The target was a barnase inhibitor from Mycobacteriales, possibly a single domain of the protein. The site on it comprised one face of a helix and the neighboring loops, and the binder was an antibody Fv.

The target sequence was: MNKSVAVDLGGMSTTAQLHAALSAVFGFPHFYGGNYPALVDCWSSLRYPDDQMSELVLDSLEDCVELRVAGAGSCSEDVLHTLLSAVTAVNHRAKLNGLDDVILVELTDSR

The antibody started as: VH: QVQLVQSGAEVKKPGASVKVSCKASGYTSDTDFVHWVRQAPGQGLEWMGFIVPFISFTKYNEKFKGKATMTSDTSASTAYMELSSLRSDDTAVYYCARERPGKPGLQYWGQGTTVTVSS VL: DIVMTQSPSTLSASVGDRVTITCKASQSIGHYLAWYQQKPGKAPKLLISDVSTLASGVPSRFSGSGSGTEFTLTISSLQPDDFATYFCQQNLFQRLTFGQGTKLEIK

The two are predicted to dock like this:
Amino acid sequence: MNKSVAVDLGGMSTTAQLHAALSAVFGFPHFYGGNYPALVDCWSSLRYPDDQMSELVLDSLEDCVELRVAGAGSCSEDVLHTLLSAVTAVNHRAKLNGLDDVILVELTDSR
Amino acid sequence: QVQLVQSGAEVKKPGASVKVSCKASGYTSDTDFVHWVRQAPGQGLEWMGFIVPFISFTKYNEKFKGKATMTSDTSASTAYMELSSLRSDDTAVYYCARERPGKPGLQYWGQGTTVTVSS
Amino acid sequence: DIVMTQSPSTLSASVGDRVTITCKASQSIGHYLAWYQQKPGKAPKLLISDVSTLASGVPSRFSGSGSGTEFTLTISSLQPDDFATYFCQQNLFQRLTFGQGTKLEIK
């Protein structure tokens, strides 16, 4: 079954804030260093619970995360670029293995 | 060097509430995780949950949902934990502890706040 | 929840002794385990992270080992300053659990 996850980027000015938010929401390990390669690795493991890279896991290789992103219009360009680049990298790895996208992004307007 | 200073001891009657503060000084980051840990008299350490101040994200130990409310004021570098509907078994020392990104373990602890609930 | 079980609950020892405290996890936690020392009336102090990495300022007589579900804290030659209560704590993810504690008393 797909998982729905929300994150609010509103007011974020640093990628460190993005990494902390994603770590908290997905339940990444305490050693999570808060960098782009670590994010791609943790998200690429969502379908593989035995990797122990997040508390939030997908039940099958056919399931995905529906990531609802608010506040994209009010965060720094670096934050948005980092998020979307990581999603692209994770989904590309899945495609190379013959699988559907891991993370589906929906940009929302948080009022 | 980070230093955490908690509010002073509290004596409360059953049914009241209490709000414990945890003020950080020195270098801090709004991306740190601020944990709350309780220790009842003569007992071990019990994790209550954490807050990430910048996004006001909280995660609670299920045992304390509805009992504890964690908040923060990033402009004051202060985290708060409120306990509601106090009972005598809420008597404990309450610690805040900060966890830094990429540095596993609770490296920085407040001095603790003793909350005594007496009938 | 991941349950952490320490043994023994109380340990009596003399200065100079080698002591070992054991911590078991209810499921595999890899190497994501910390040890804390707590003296009466004081906040806990981080002693070891990642099973075996000593925190800054911790004497080399402290060591940790283990993986998966079984872990040990060893003090190679007990000193007077080491009489305290010791807690293990899993930190695989963000929901933390502590062992019940081991009180190390002077014999």

All structures and outcomes here came from computation, and no affinity was measured. Antibody residues are marked HC or LC, for heavy or light chain, and numbered sequentially along each; unmarked residues belong to the target. Each variant was compared with the parent sequence, meaning the best design up to that point.

The first variant put methionine in place of HC Pro101, in CDR-H3, and predicted affinity increased. Proline had only grazed the target's Tyr32, whereas methionine lay against His19 and Ala20 on the helix and Tyr32 and Gly34 in the following loop. Its long, flexible side chain probably filled space that the compact ring could not reach. The mutation was carried forward.

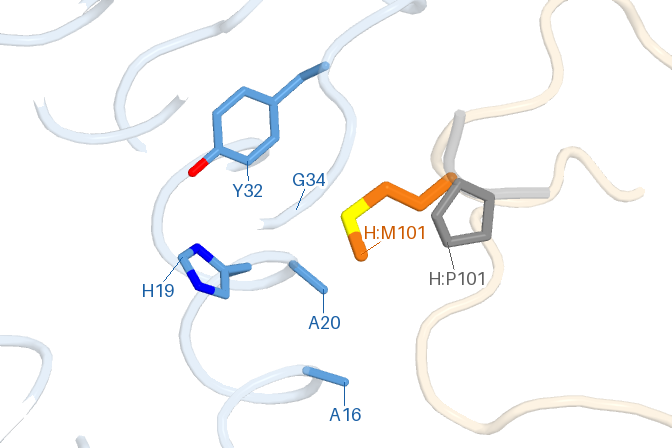
Methionine (orange) in place of HC Pro101 (gray) is shown with target residues in blue, including His19, Ala20, Tyr32 and Gly34. Dashes in these pictures mark polar contacts in a single prediction; some don't hold up in repeat predictions, and the text doesn't count them.

Glycine in place of LC Arg95, in CDR-L3, left predicted affinity about the same. Arginine had been at the edge of contact with Glu55, and glycine had no consistent partner. Despite their opposite charges, the original pair apparently contributed little. Arginine stayed.

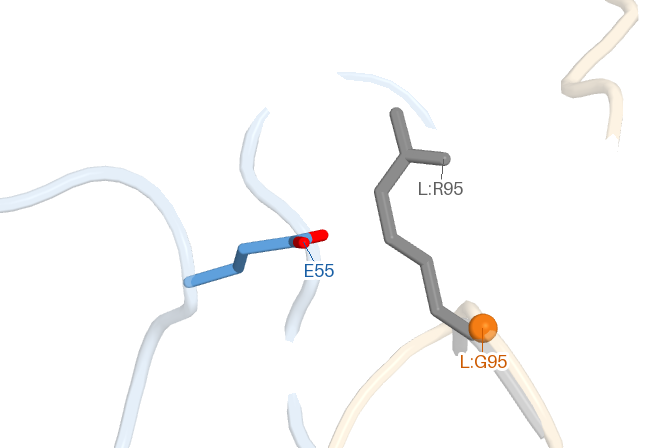
Glycine in place of LC Arg95 is shown with the target's Glu55.

A variant combining tyrosine in place of HC Asp30, glutamine in place of HC His35 and phenylalanine in place of HC Ile55 was strongly disfavored by the calculation. In the parent sequence, the aspartate hydrogen-bonded to Gln17, the isoleucine rested on Ala21, and the histidine had no stable target contact. The variant could not be placed on the target with confidence, so there were no reliable new contacts to explain the result. None of its mutations was kept.

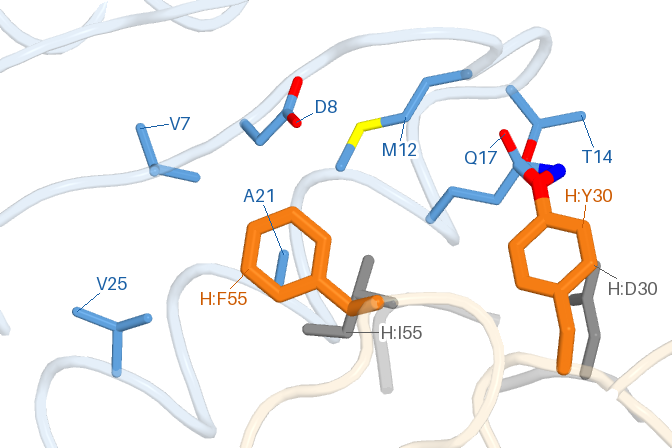
Phenylalanine in place of HC Ile55 and tyrosine in place of HC Asp30 appear with the target's Met12, Gln17, Ala21 and Val25.

Glycine in place of LC Tyr32, in CDR-L1, was predicted to strengthen binding greatly. Tyrosine had leaned on Phe31, while glycine merely brushed His30, but the surrounding interface reorganized. The target's His30 lost its hydrogen bond and packing with HC Glu99, and gained a hydrogen bond with LC Asp50 and a backbone-to-backbone bond with LC Leu92. HC Phe50 also settled against Ala24. Removing the bulky ring may have let the target loop seat better against the light chain. This variant became the parent sequence.

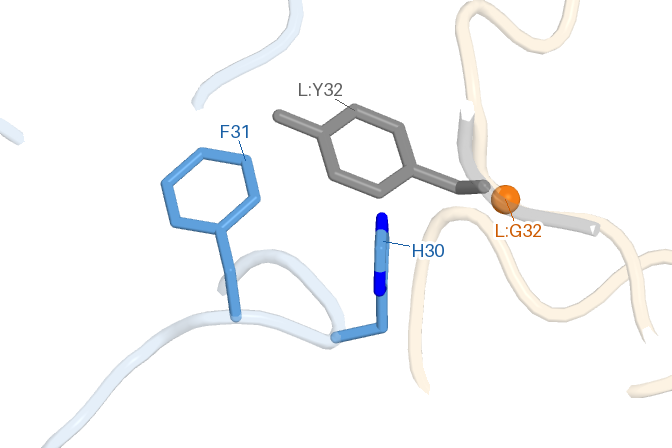
Glycine in place of LC Tyr32 is drawn with the target's His30 and Phe31.

With tyrosine in place of HC Asp30, this time alone, predicted affinity decreased. The hydrogen bond from this CDR-H1 position to Gln17 gave way to simple packing, and neighboring HC Thr31 lost its own contact with Gln17. The glutamine's amide seemed better served by a small hydrogen-bond acceptor than by a large ring. Aspartate was retained.

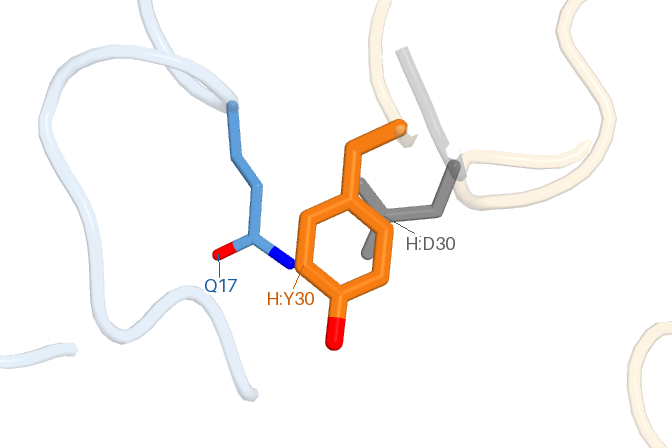
Tyrosine in place of HC Asp30 appears with the target's Gln17.

Arginine in place of HC Phe33, tyrosine in place of HC Phe50 and proline in place of HC Met101 were together predicted to weaken binding. Both phenylalanines had covered Ala24; now the arginine hydrogen-bonded to Ser23 instead, and the tyrosine scarcely reached Ala24. Proline gave up all of methionine's contacts. Lost nonpolar packing along the helix was a plausible cause, although the share of each mutation was unclear. The parent sequence stood.

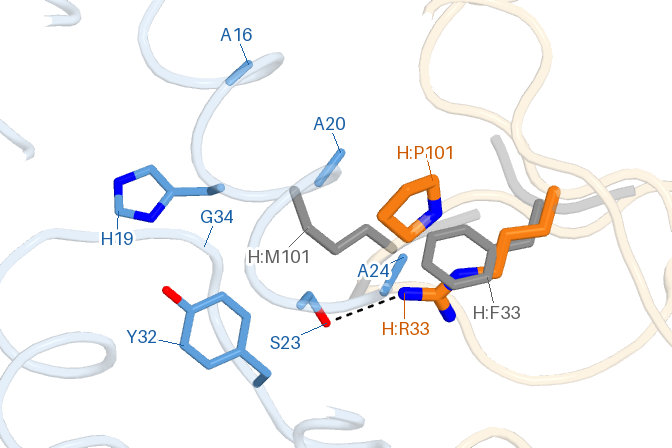
Proline in place of HC Met101 and arginine in place of HC Phe33 are shown with the target's His19, Ala20, Ser23, Ala24 and Tyr32.

Leucine in place of HC Met101 made little difference to the calculation. It held on to His19 and Ala20 but no longer packed against Tyr32 or Gly34. Taken with the proline result, this suggested that what mattered was a hydrophobic side chain long enough to reach the helix. Methionine remained.

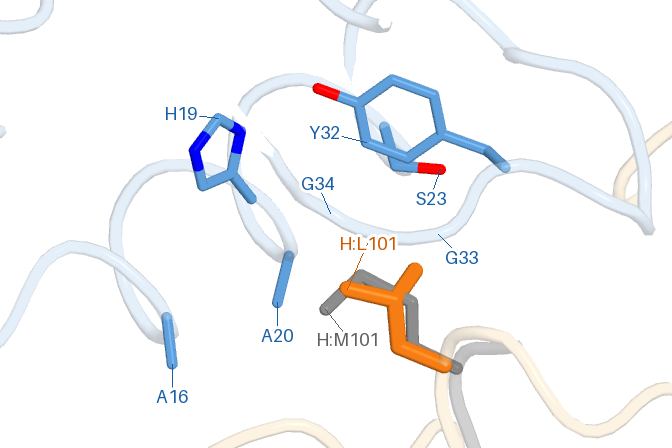
Leucine in place of HC Met101 is drawn with the target's His19, Ala20, Tyr32 and Gly34.

With asparagine in place of HC Asp30, arginine in place of HC Lys59 and aspartate in place of LC Leu92, predicted affinity decreased sharply. Asparagine touched Gln17 without the hydrogen bond, while arginine preserved lysine's bond to the Ala24 backbone and its salt bridge with Glu55. The new aspartate lost leucine's backbone bond to His30. Contacts also disappeared between HC Phe50 and Ala24, LC Ser28 and Gln52, and LC Arg95 and Glu55. The missing hydrogen bonds may have mattered, but no single mutation could be blamed, and all were dropped.

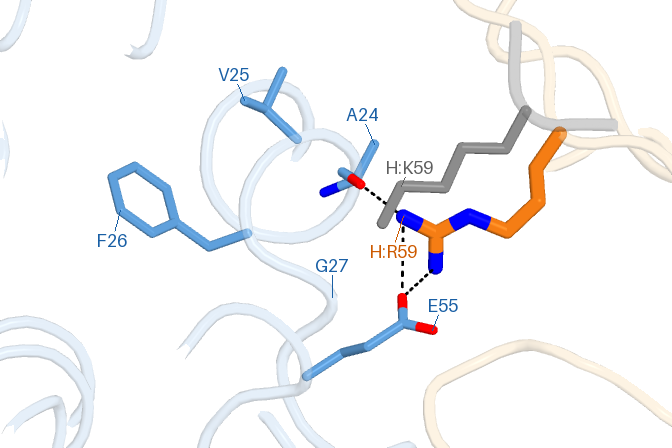
Arginine in place of HC Lys59 appears with the target's Ala24, Val25, Gly27 and Glu55.

Proline in place of HC Phe57, in CDR-H2, was neither favored nor disfavored. Phenylalanine had spanned Ala24 and Val25, and proline reached only Ala24, so the Val25 contact appeared dispensable. The parent sequence was unchanged.

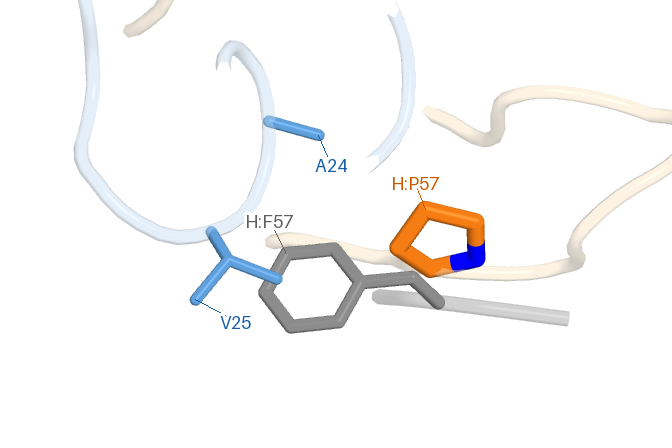
Proline in place of HC Phe57 is shown with the target's Ala24 and Val25.

Alanine in place of HC Thr31 was disfavored by the calculation. Threonine had nestled against Ala16, Gln17 and Ala20, whereas alanine only skimmed the two target alanines. Such small residues leave a shallow surface on a helix, and threonine's branched side chain probably supplied the bulk needed to meet it. Threonine was kept.

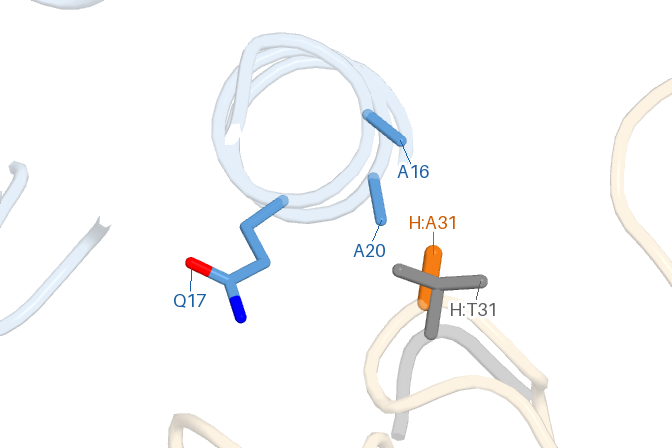
Alanine in place of HC Thr31 is drawn with the target's Ala16, Gln17 and Ala20.

With tyrosine in place of LC Phe93, predicted affinity held roughly steady. The ring still lay against Pro29, Ser54 and Glu55, though packing with Gln52 and Met53 was lost. Either aromatic side chain seemed able to bridge these two target loops, and phenylalanine stayed.

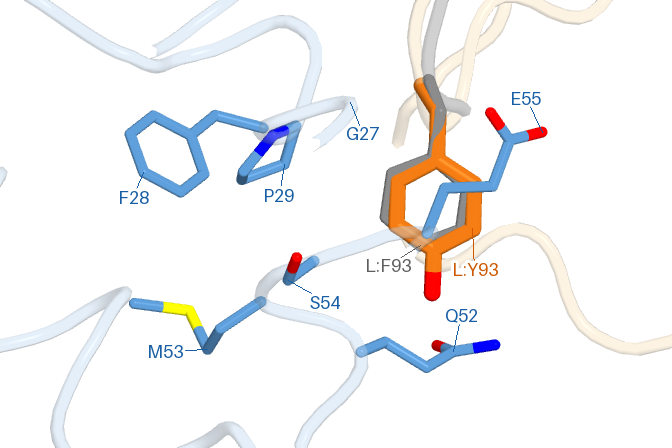
Tyrosine in place of LC Phe93 appears with the target's Pro29 and Gln52 through Glu55.

Leucine in place of HC Lys59 was predicted to weaken binding severely. Lysine had donated a hydrogen bond to the Ala24 backbone and formed a salt bridge with Glu55. Leucine's side chain could do neither and made no lasting contact. HC Phe50 also came away from Ala24, and LC Arg95 from Glu55. The long, positively charged side chain likely anchored this part of the interface, and it was retained.

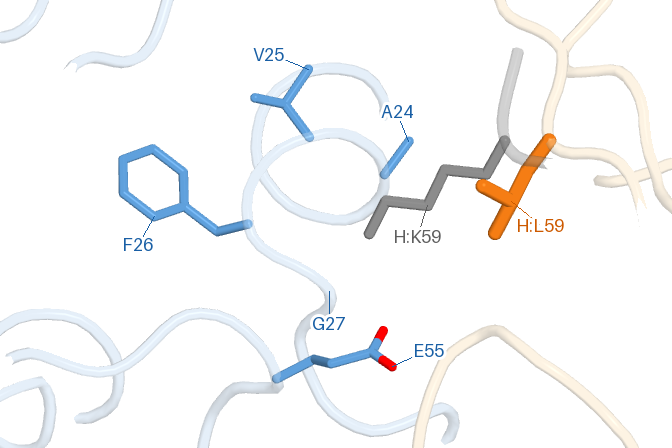
Leucine in place of HC Lys59 is shown with the target's Ala24, Val25, Gly27 and Glu55.

Another variant carried leucine in place of HC Phe54, threonine in place of HC Ile55 and proline in place of LC Gly32, and the calculation heavily disfavored it. Leucine kept the contact with Gln17 but lost Met12, and threonine traded isoleucine's packing on Ala21 for glancing contacts with Met12 and Ala21. Proline pressed against His30, while LC Leu92 lost its backbone bond to that residue and LC Gln94 lost contact with Gly27. Thinner hydrophobic packing, a disturbed His30 loop, or both could have been responsible. The variant was set aside.

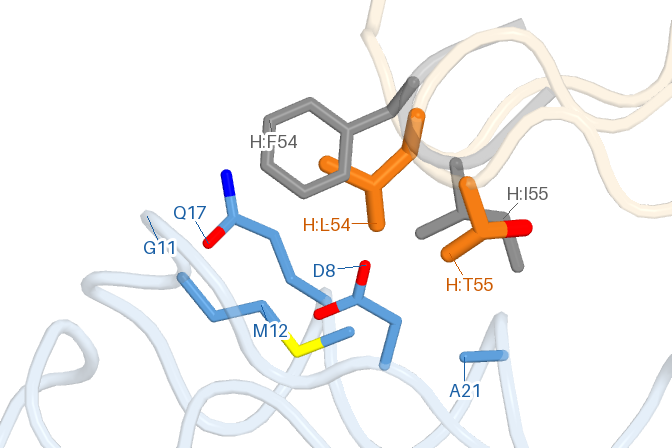
Leucine in place of HC Phe54 and threonine in place of HC Ile55 are drawn with the target's Met12, Gln17 and Ala21.

Tyrosine in place of HC Phe57 had no appreciable effect on predicted binding. It covered Ala24 and Val25 just as phenylalanine had, and its hydroxyl gained no hydrogen bond to the target. Like the earlier proline at this position, it pointed to a tolerant spot, and it was not adopted.

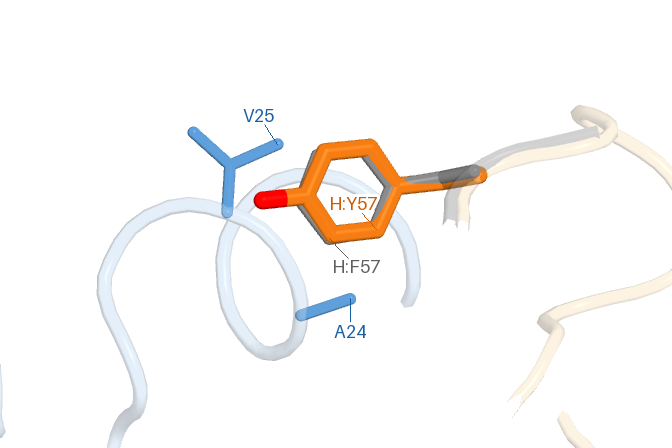
Tyrosine in place of HC Phe57 appears with the target's Ala24 and Val25.

Tyrosine in place of LC His31 left predicted affinity essentially unchanged. Both side chains made only marginal contact with the target's His30, so the larger ring presumably had little to engage. The parent sequence kept its histidine.

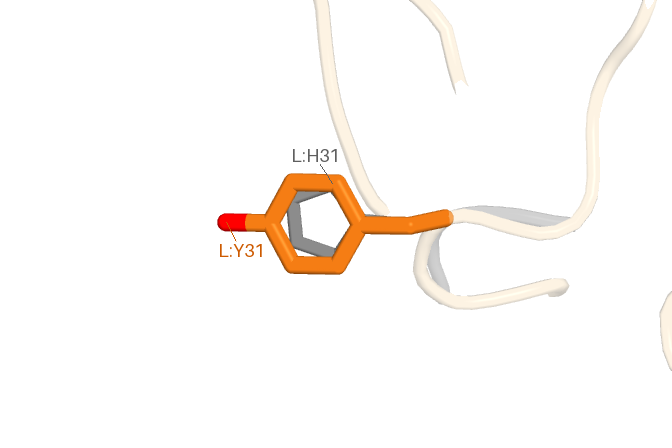
Tyrosine in place of LC His31 is shown with no target residue near enough to be drawn.

Asparagine in place of HC Ile55, arginine in place of LC Gly30 and threonine in place of LC His31 were together favored by the calculation. Where glycine had hardly reached Gln52, arginine lay along Phe31 and Gln52 and hydrogen-bonded to the backbones of Asp51 and Gln52. Threonine stayed at the fringe of His30, asparagine loosened the contact with Ala21, and HC Met101 lost Ala20. Arginine's long side chain and its hydrogen-bond donors suit exposed backbone carbonyls, but that mutation was never tested alone, so the gain belonged to the combination. All three were carried forward.

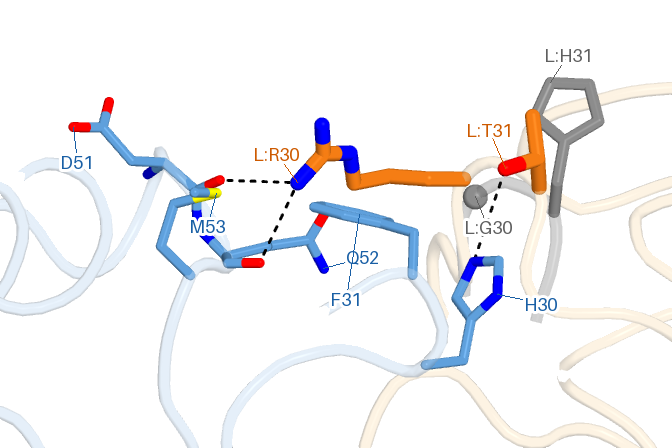
Arginine in place of LC Gly30 and threonine in place of LC His31 appear with the target's His30, Phe31, Asp51 and Gln52.

With valine in place of LC Phe93, predicted affinity decreased. Valine touched Glu55 and made a backbone hydrogen bond to His30, but the ring's packing with Pro29, Gln52 and Ser54 was gone. His30 switched from LC Asp50 and HC Pro104 back to HC Glu99, and LC Arg30 lost Phe31, although LC Leu92 picked up Gln52. Since tyrosine had been tolerated, valine was probably too small to span the two loops. Phenylalanine remained.

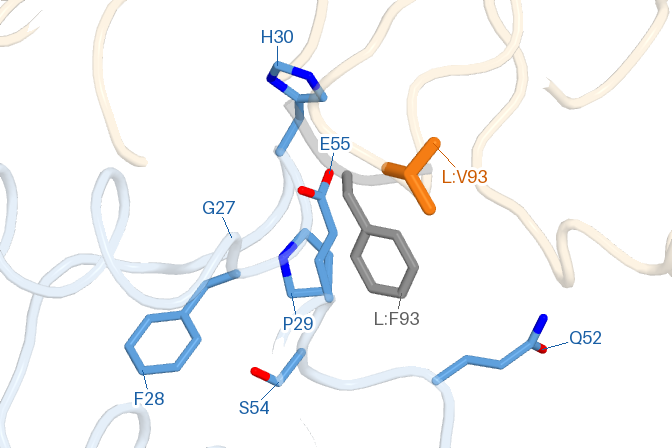
Valine in place of LC Phe93 is drawn with the target's Pro29, His30, Gln52, Ser54 and Glu55.

Glutamine in place of HC Phe54 was predicted to weaken binding. It met the same residues as the ring, Met12 and Gln17. Elsewhere, HC Thr31 lost Ala16 and LC Gln94 lost its bond to the Ser23 backbone, while HC Met101 regained Ala20, LC Phe93 reached Gly27 and LC Arg95 formed a salt bridge with Glu55. These mixed changes did not clearly explain the outcome, though a polar amide may have been a poorer partner for Met12 than an aromatic ring. The mutation was not kept.

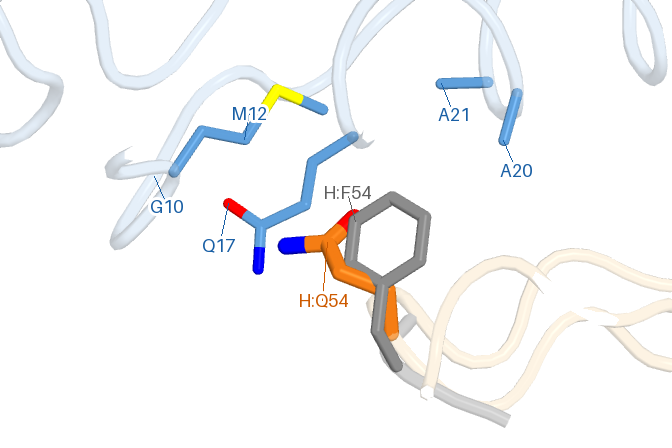
Glutamine in place of HC Phe54 is shown with the target's Met12, Gln17, Ala20 and Ala21.

The best design overall therefore carried HC Asn55, HC Met101, LC Arg30, LC Thr31 and LC Gly32. The calculation favored it by a wide margin over the starting antibody, and its interface was predicted with confidence.

Its sequence was: VH: QVQLVQSGAEVKKPGASVKVSCKASGYTSDTDFVHWVRQAPGQGLEWMGFIVPFNSFTKYNEKFKGKATMTSDTSASTAYMELSSLRSDDTAVYYCARERMGKPGLQYWGQGTTVTVSS VL: DIVMTQSPSTLSASVGDRVTITCKASQSIRTGLAWYQQKPGKAPKLLISDVSTLASGVPSRFSGSGSGTEFTLTISSLQPDDFATYFCQQNLFQRLTFGQGTKLEIK

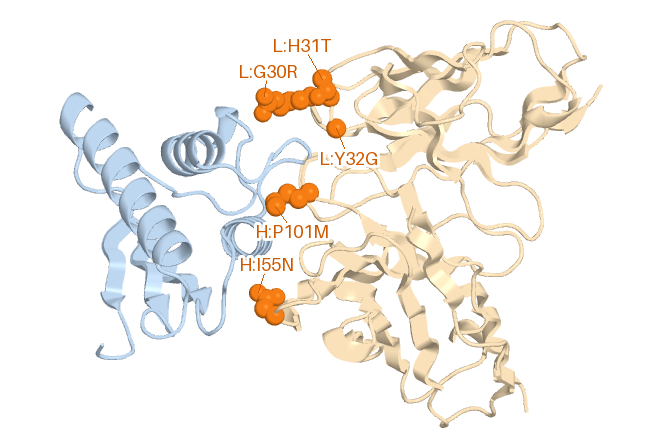
The whole final complex is shown with the target in pale blue, the antibody in pale orange and the side chains that differ from the start as orange spheres.

Along the target's helix, the predictions favored close packing with polar anchors at either end. That meant aspartate at HC 30 for Gln17, threonine at HC 31, phenylalanine at HC 54 against Met12, and methionine or leucine at HC 101. They strongly favored lysine over leucine at HC 59, where a positive charge linked the Ala24 backbone to Glu55. Phenylalanines at HC 33 and HC 50 covered Ala24, though neither was varied alone.

At the target's loops, the predictions favored glycine at LC 32, apparently leaving room for His30 to bond with LC Asp50 and the LC Leu92 backbone, and an aromatic ring at LC 93. Arginine at LC 30, reaching the Asp51 and Gln52 backbones, was part of a favored combination, while HC 57, LC 31 and LC 95 tolerated the substitutions tried. The changes to avoid, by these calculations, were a bulky ring at LC 32 or HC 30, a short side chain at HC 101, smaller residues at HC 31 or LC 93, a polar amide at HC 54, and loss of the charge at HC 59.